# Tuning an antibody Fv against RNA polymerase subunit Rpo11

The target is DNA-directed RNA polymerase subunit Rpo11 from Methanosarcinales: MEVRILSKTDTDLKLRIGGETHSLLNLLKNELLTNECVDVATYDIKHVTIGDPILFVRTADNHDPIEAVIEALENINNLCEEFKEAFNNSARDEIRTRGLL

The starting Fv, with its heavy (HC) and light (LC) chains each numbered sequentially: VH: DVQLQESGPSLVKPSQTLSLTCSVTGDSIKRRRWSWIRKFPGNRLEYMGYVLLDGSTYYNPSLKSRISITRDTSKNQYYLDLNSVTTEDTATYYCANGRLQYWGQGTLVTVSA VL: DIVLTQSPATLSVTPGNSVSLSCRASQSVEDILHWYQQKSHESPRLLIKFASELESGIPSRFSGSGSGTDFTLSINSVETEDFGMYFCQQSFSRPYTFGGGTKLEIK

Folding the sequences together gives this model.
């Protein structure tokens, strides 16, 4: 995965995200939009065969779009940790039930 | 459940200040963006502005210098003040959350001598 | 300001038939276009967000499509409760703007 900042202002950020698909970008878009200081979060996968995805983020005045992306990524990490915990508990119960230890 | 309720006078004289209150229940106003919208006779909707989590504001340029949006987090209320009103400000005023998912019931304000 | 032009201004339909409502933006709003329903004496109700995402609690007979400048709200098999005003709204660029509305009425 390659991430490059294409442009940045105080409120606007464009990222090129190489090697990603709709799944991660849609998750990131949804997390960004839970942030009340994010006005716009949208992505475009230009030209299905060649272009890398472009993520555009615009924030309210005096709010850094880079910080908004970082917060969204931390929220995604937290969701992954929650799922991992729930899965480990379920798998531990299955191992105990089958006597595999 | 987030609920919003507008309150304030239904009649305001020209040149006065229109002042409305939005009371919010089911969420803390300090954690969200909150908006004001108005609907003119003839079904034209206008986005007026918002207040953010840190108290900073955005106002539609069409209303700049006349509009103020403030909040009181201890009362869980936010407010609209529109100065120097004319009959053209007659409209139904709505409060709503930042993404316009939850709206108040609306309050008709008539500006008339 | 981004102007949203809705057409037709009025649409008469017999319940059970399907309809499509148009919203055209004066410049690209990408997919940051939302649809609202407003019945008489009620507040606006969000139906579709981000051009095509159905809001929770909205019947699946509503759907949205489009991106950029041309957007469509579709209602499959219109029910009597669907009559009223429909507005599109963009939040891509401030000031946020609404379309002029389409009135859906019984034929």
């Amino acid at each position: 995965m390659e991430v490059r900042i294409l442009s940045k202002t105080d409120t606007d950020l464009k990222l090129r995200i190489g090697g990603e698909t709709h799944s991660l970008l849609n998750l990131l878009k949804n997390e960004l939009l839970t942030n009340e200081c994010v006005d716009v979060a949208t992505y475009d996968i230009k030209h299905v065969t060649i272009g890398d995805p472009i993520l555009f983020v615009r924030t309210a005045d005096n709010h850094d779009p880079i910080e908004a992306v970082i917060e969204a990524l931390e929220n995604i990490n937290n969701l992954c940790e929650e799922f991992k915990e729930a899965f480990n508990n379920s798998a531990r119960d299955e191992i105990r039930t089958r006597g595999l230890l | 459940d987030v609920q919003l309720q507008e309150s304030g006078p239904s009649l305001v004289k020209p040149s006065q200040t229109l002042s409305l209150t939005c009371s919010v229940t089911g969420d803390s106003i300090k954690r969200r963006r909150w908006s004001w919208i108005r609907k003119f006779p003839g079904n034209r909707l206008e986005y007026m502005g918002y207040v953010l989590l840190d108290g900073s504001t955005y106002y539609n340029p069409s209303l700049k210098s006349r509009i103020s949006i403030t909040r009181d987090t201890s009362k869980n209320q936010y407010y609209l003040d529109l100065n120097s009103v004319t009959t053209e400000d007659t409209a139904t005023y709505y409060c709503a959350n930042g993404r316009l998912q939850y709206w108040g019931q609306g309050t008709l304000v008539t500006v008339s001598a | 300001d981004i102007v949203l032009t809705q057409s037709p201004a009025t649409l008469s339909v017999t319940p059970g038939n399907s309809v499509s409502l148009s919203c055209r933006a004066s410049q690209s709003v990408e997919d940051i276009l939302h649809w609202y329903q407003q019945k008489s004496h009620e507040s606006p109700r969000l139906l579709i967000k981000f051009a095509s995402e159905l809001e929770s609690g909205i019947p699946s007979r509503f759907s949205g499509s489009g991106s950029g400048t041309d957007f469509t709200l579709s209602i499959n098999s219109v029910e009597t409760e669907d009559f009223g005003m429909y507005f599109c709204q963009q939040s891509f660029s401030r000031p946020y703007t609404f379309g002029g509305g389409t009135k859906l009425e019984i034929k």

Every structure and outcome here is a computer prediction, and none has been checked at the bench.

## The heavy chain and the target's loops

The first variant, HC D54→N in CDR-H2, ranks far lower than the starting design. The aspartate only grazes target H63, yet with its neutral counterpart the Fv has no reliable predicted position on the target. The negative charge may matter, though so faint a contact doesn't show why. The starting design remains the template, the best design so far, which is replaced only when a variant outranks it.

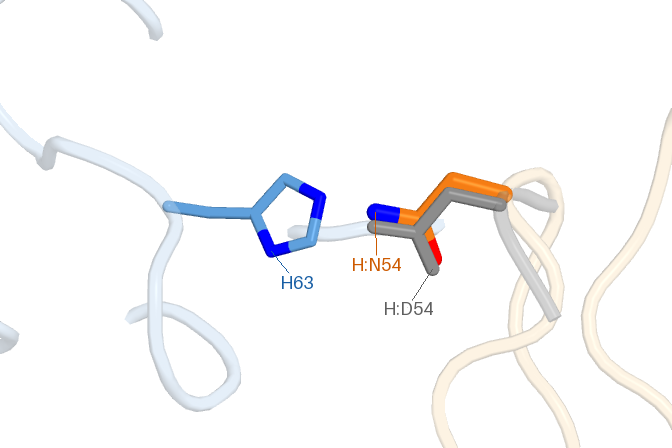
HC D54→N laid onto the template's pose near target H63, with the old side chain gray, the new one orange and the target's residues blue. Dashes in these pictures mark polar contacts in a single prediction; the text counts only contacts that most of the models share.

Pairing HC W34→Y in CDR-H1 with LC P95→N in CDR-L3 is expected to hurt. Neither position touches the target steadily, before or after, but contacts shift elsewhere. HC R33 stops packing against target E36, LC F92 leaves target V40, and target K29 loses its salt bridge to LC D31 while gaining contact with LC F50. The tryptophan, the proline or both may help hold the binding loops in shape.

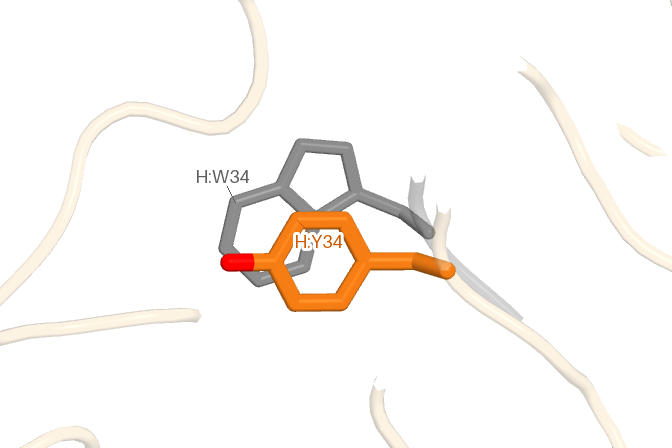
HC W34→Y, with no target residue close enough to be drawn.

HC L53→K in CDR-H2, together with LC P95→S, comes out far behind in the prediction. The leucine rests against target E36, while the proline has no lasting contact. A lysine beside a glutamate looks attractive on paper, but the variant finds no dependable pose. Lost hydrophobic packing or a looser CDR-L3 could be responsible.

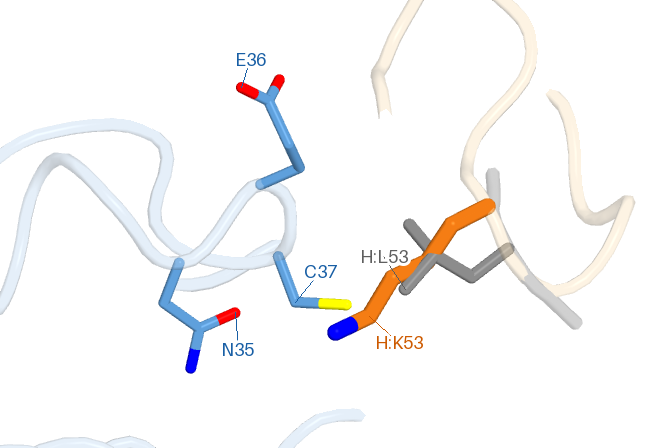
HC L53→K beside target N35, E36 and C37.

With HC R33→N in CDR-H1 and HC L52→F in CDR-H2, the design ranks far lower. In the template, the arginine packs against target E36, shares backbone hydrogen bonds with it and forms a salt bridge to target D39. The leucine just skims target E36, A60 and H63. The variant's placement is uncertain, plausibly because a short, neutral asparagine cannot replace that network, although the bulkier phenylalanine may contribute.

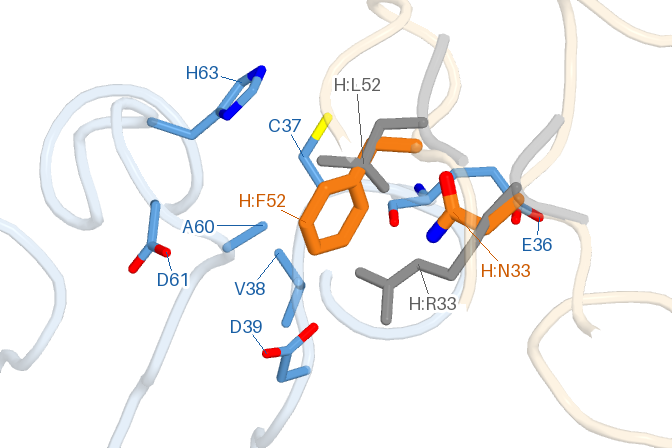
HC R33→N and HC L52→F laid onto the template's pose, near target E36, D39, A60 and H63.

HC D54→Y is expected to hurt badly. The faint contact with target H63 gives way to a complex that cannot be modelled with confidence. A small amide and a large aromatic ring fare alike here, which suggests that the aspartate's charge matters more than its contacts reveal.

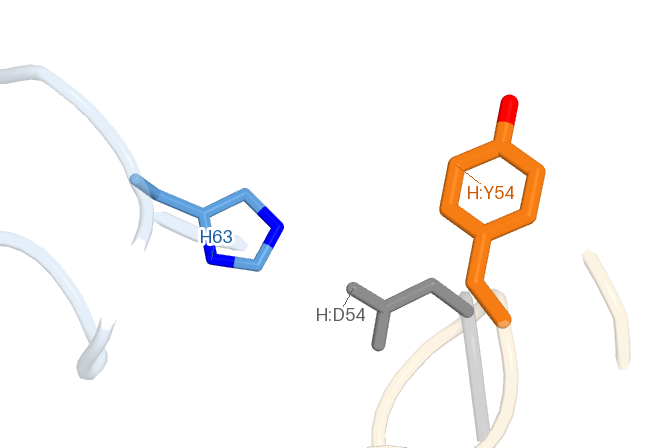
HC D54→Y laid onto the template's pose beside target H63.

Combining HC R99→K in CDR-H3 with LC R94→N in CDR-L3 puts the design far behind in the prediction. HC R99 donates hydrogen bonds to the backbone of target L33, N35 and V38, where a helix runs into a loop, and LC R94 forms a salt bridge with target D61. No clear binding mode remains. Lysine lacks arginine's broad fan of donors and asparagine lacks its charge, so either substitution could be the cause.

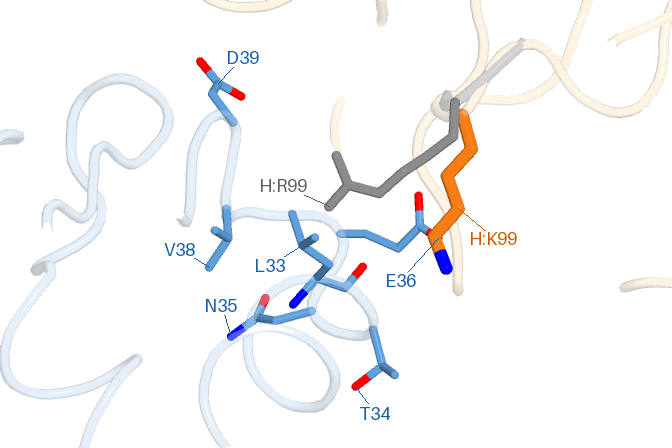
HC R99→K laid onto the template's pose, near target L33, N35 and V38.

HC Y50→R in CDR-H2 ranks much lower. The tyrosine only brushes target D39 and A60. Arginine could in principle pair with that aspartate, but the Fv no longer settles convincingly on the target. Perhaps the ring supports neighboring binder side chains in a way a flexible, charged residue cannot.

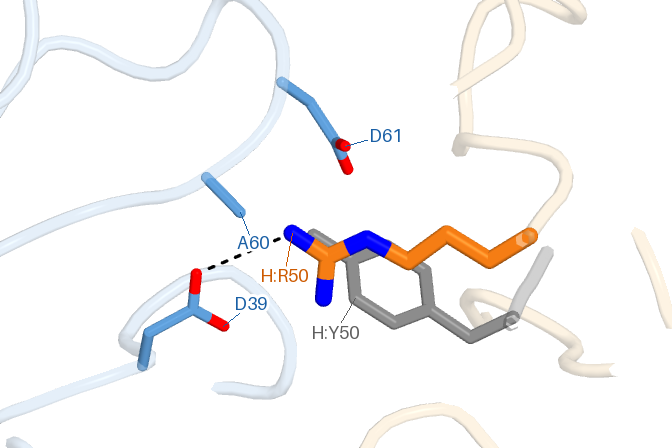
HC Y50→R near target D39, A60 and D61.

## The light chain and the target's strands

In CDR-L3, LC F92→D is expected to hurt a great deal. The phenylalanine lies against V40 and F56 on the target's strands, and its backbone hydrogen-bonds to target R58. With aspartate there is no trustworthy pose, probably because a small, charged group makes a poor cover for this hydrophobic patch.

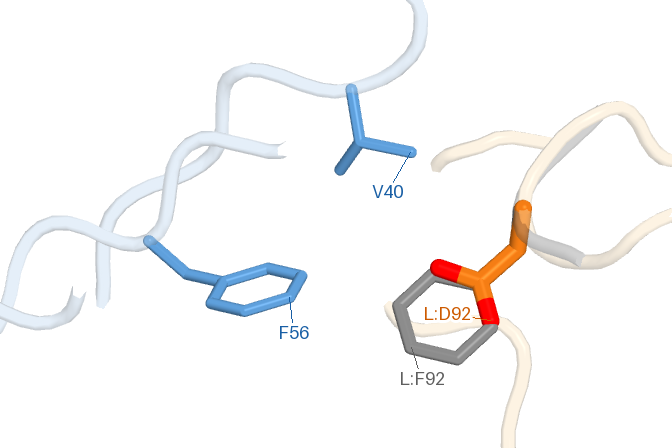
LC F92→D laid onto the template's pose beside target V40 and F56.

In CDR-L1, LC I32→Q comes out ahead in the prediction. Isoleucine touches target V40 and T42, whereas glutamine keeps only the contact with V40. A polar side chain may suit the border of the hydrophobic patch, but the contacts alone don't explain the gain. This variant becomes the template, and LC Q32 is carried forward.

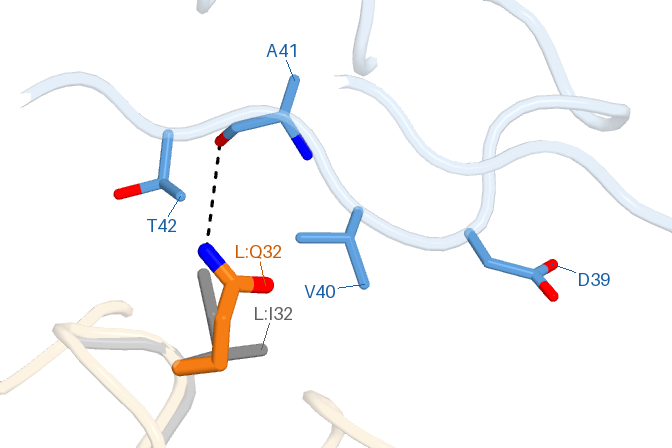
LC I32→Q alongside target D39, V40, A41 and T42.

LC S93→D in CDR-L3 ranks far lower than the new template. Serine makes only glancing contact with target R58, and aspartate does the same, forming no salt bridge despite the opposite charges. These nearly identical contacts leave the size of the drop unexplained.

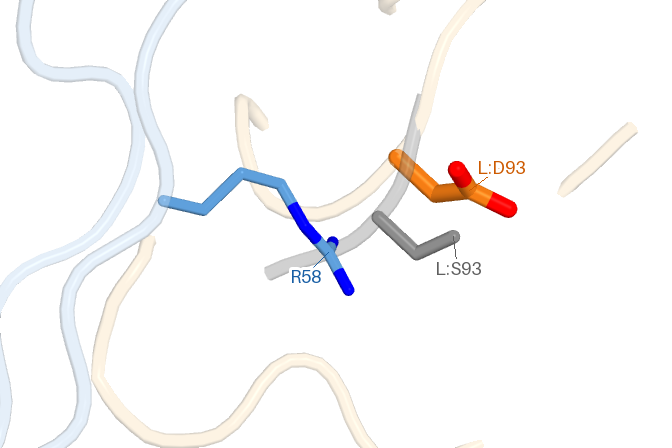
LC S93→D beside target R58.

## Polar anchors and hydrophobic patches

Together, HC R33→K and HC R99→S are expected to hurt severely. In the template, HC R33 holds target E36 and D39, while HC R99 bonds to the backbone of target L33, N35 and V38 and also leans on L33. Without these arginines the Fv cannot be placed reliably. Lysine keeps a charge but changes the hydrogen-bonding geometry, and serine gives up both charge and reach, so either may be to blame.

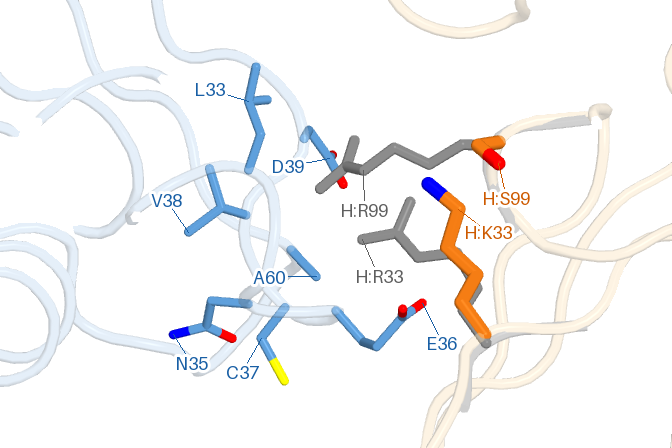
HC R33→K and HC R99→S laid onto the template's pose, near target L33, N35, E36, V38 and D39.

The variant carrying HC L52→M and LC F92→L comes out far behind in the prediction. HC L52 sits at the fringe of target E36, A60 and H63, while LC F92 covers target V40 and F56. Both replacements are hydrophobic, yet the pose becomes uncertain. The patch may need a broad aromatic face, though the methionine's effect cannot be separated out.

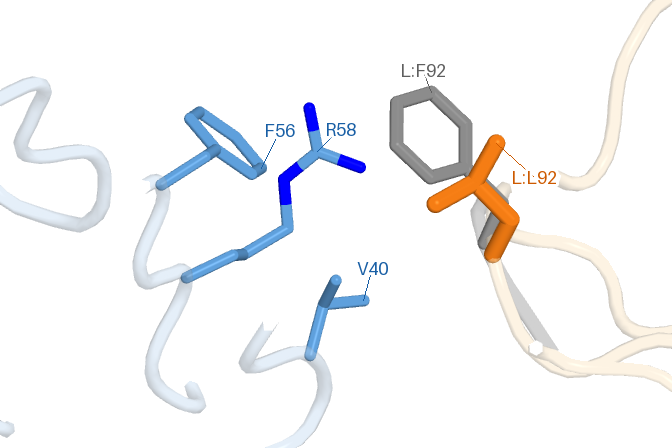
LC F92→L near target V40, F56 and R58.

LC F50→D in CDR-L2 ranks far lower. The phenylalanine rests on L33 in a target helix, and the aspartate variant has no well-defined placement. Target K29 offers a positive charge nearby, but that apparently does not make up for removing the leucine's nonpolar partner.

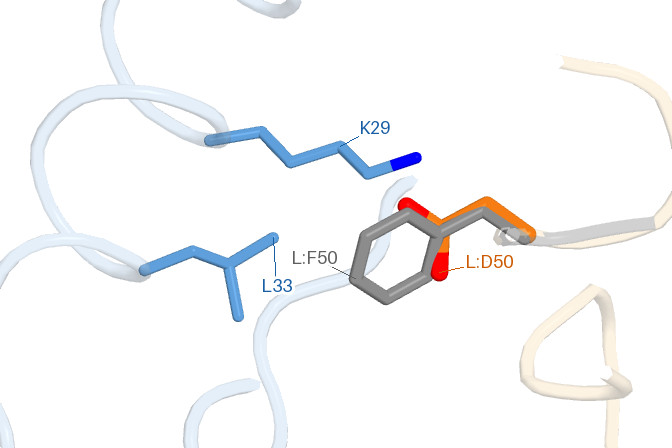
LC F50→D laid onto the template's pose beside target K29 and L33.

LC E30→L in CDR-L1, with LC E55→V in CDR-L2, ranks far higher. Glutamate at LC 30 packs only against target T42, while leucine also reaches target F56. LC 55 has no steady target contact as either residue, and the salt bridge between LC D31 and target K29 disappears. Wider hydrophobic coverage of the strands is a likely explanation, but neither substitution is tested alone. Both join LC Q32 in the template.

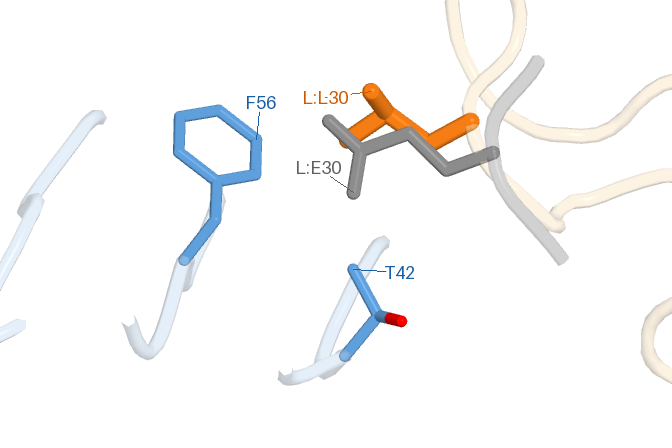
LC E30→L beside target T42 and F56.

## Around CDR-H2 and CDR-L3

Making HC L53→N and LC F92→Q at once is expected to hurt greatly. Where the leucine packs against target E36, asparagine merely grazes E36 and C37. Glutamine keeps the backbone hydrogen bond to target R58 but loses the packing against target V40 and F56. HC R32 also slips off target E36, and HC R99 stops packing against target L33. The backbone bond appears unable to compensate for so much lost side-chain contact.

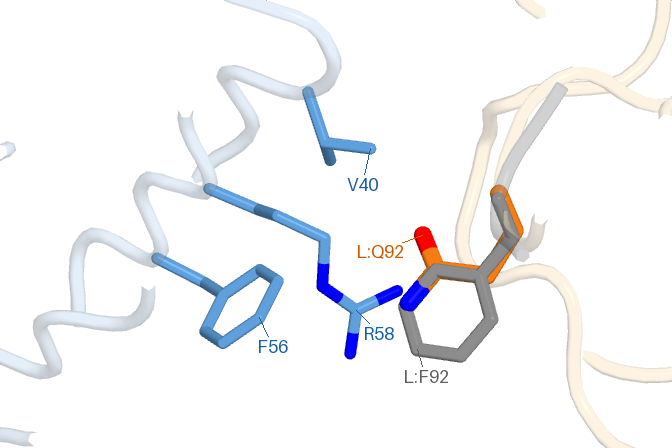
LC F92→Q near target V40, F56 and R58.

HC Y50→L falls far behind in the prediction. The tyrosine's light touch on target D39 and A60 is gone, and the effects spread to the other chain. LC R94 switches its salt bridge from target D61 to D39, and LC F92 lifts off target V40 and F56. Taken with the arginine variant at this position, this suggests that the tyrosine helps position CDR-L3.

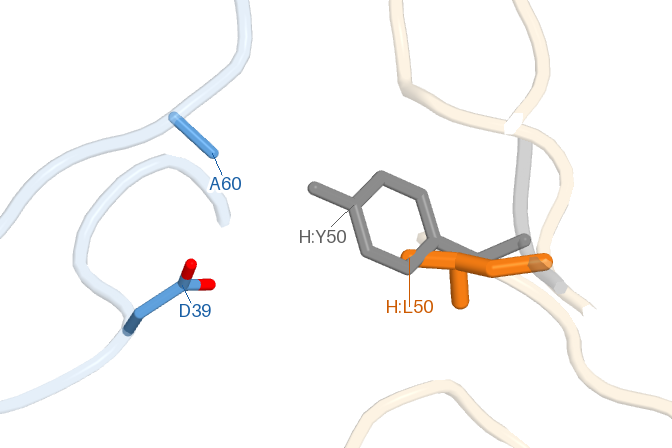
HC Y50→L near target D39 and A60.

LC S93→D combined with LC R94→K ranks about level with the template. This time the aspartate does form a salt bridge with target R58. However, the lysine only skims target D39 and D61, giving up the arginine's bridge to D61. LC F92 also loses target V40, and LC Y96 loses its hydrogen bond to target D39. Gains and losses may cancel, and neither substitution is kept. The template has changed since LC S93→D was tried alone, so the lysine may not be the reason the aspartate is now tolerated.

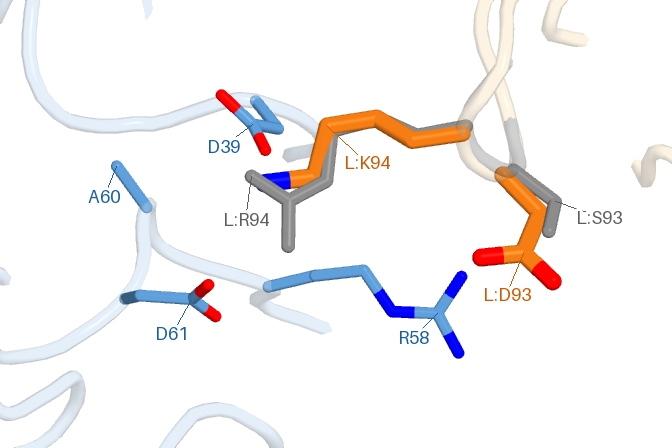
LC S93→D and LC R94→K near target D39, R58, A60 and D61.

## The interface as a whole

The best design carries LC E30→L, I32→Q and E55→V. It ranks far higher than the start, and its interface is predicted with confidence.

Its sequence is: VH: DVQLQESGPSLVKPSQTLSLTCSVTGDSIKRRRWSWIRKFPGNRLEYMGYVLLDGSTYYNPSLKSRISITRDTSKNQYYLDLNSVTTEDTATYYCANGRLQYWGQGTLVTVSA VL: DIVLTQSPATLSVTPGNSVSLSCRASQSVLDQLHWYQQKSHESPRLLIKFASELVSGIPSRFSGSGSGTDFTLSINSVETEDFGMYFCQQSFSRPYTFGGGTKLEIK

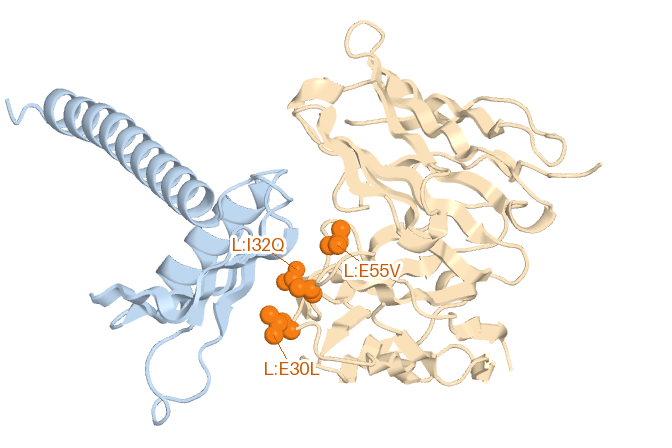
The final complex, with the target pale blue, the binder pale orange and the side chains that differ from the start as orange spheres.

On the heavy chain, the predictions favor arginines facing the target stretch from L33 to D39. HC R33 engages target E36 and D39, HC R99 bonds to the target backbone, and HC R32 and L53 pack against E36.

On the light chain, they favor hydrophobic cover: aromatic LC F92 over target V40 and F56, aromatic LC F50 on target L33, and leucine at LC 30, introduced alongside valine at LC 55, against target T42 and F56. Glutamine is preferred to isoleucine at LC 32. Polar links complete the site, joining LC D31 to target T42, LC E53 to target K29, LC R94 to target D61 and LC Y96 to target D39.

The predictions argue against putting aspartate on the hydrophobic patches, and against adding a charge merely because its opposite is nearby. They also favor keeping HC Y50 and D54, which hardly touch the target but rank far above every replacement tried.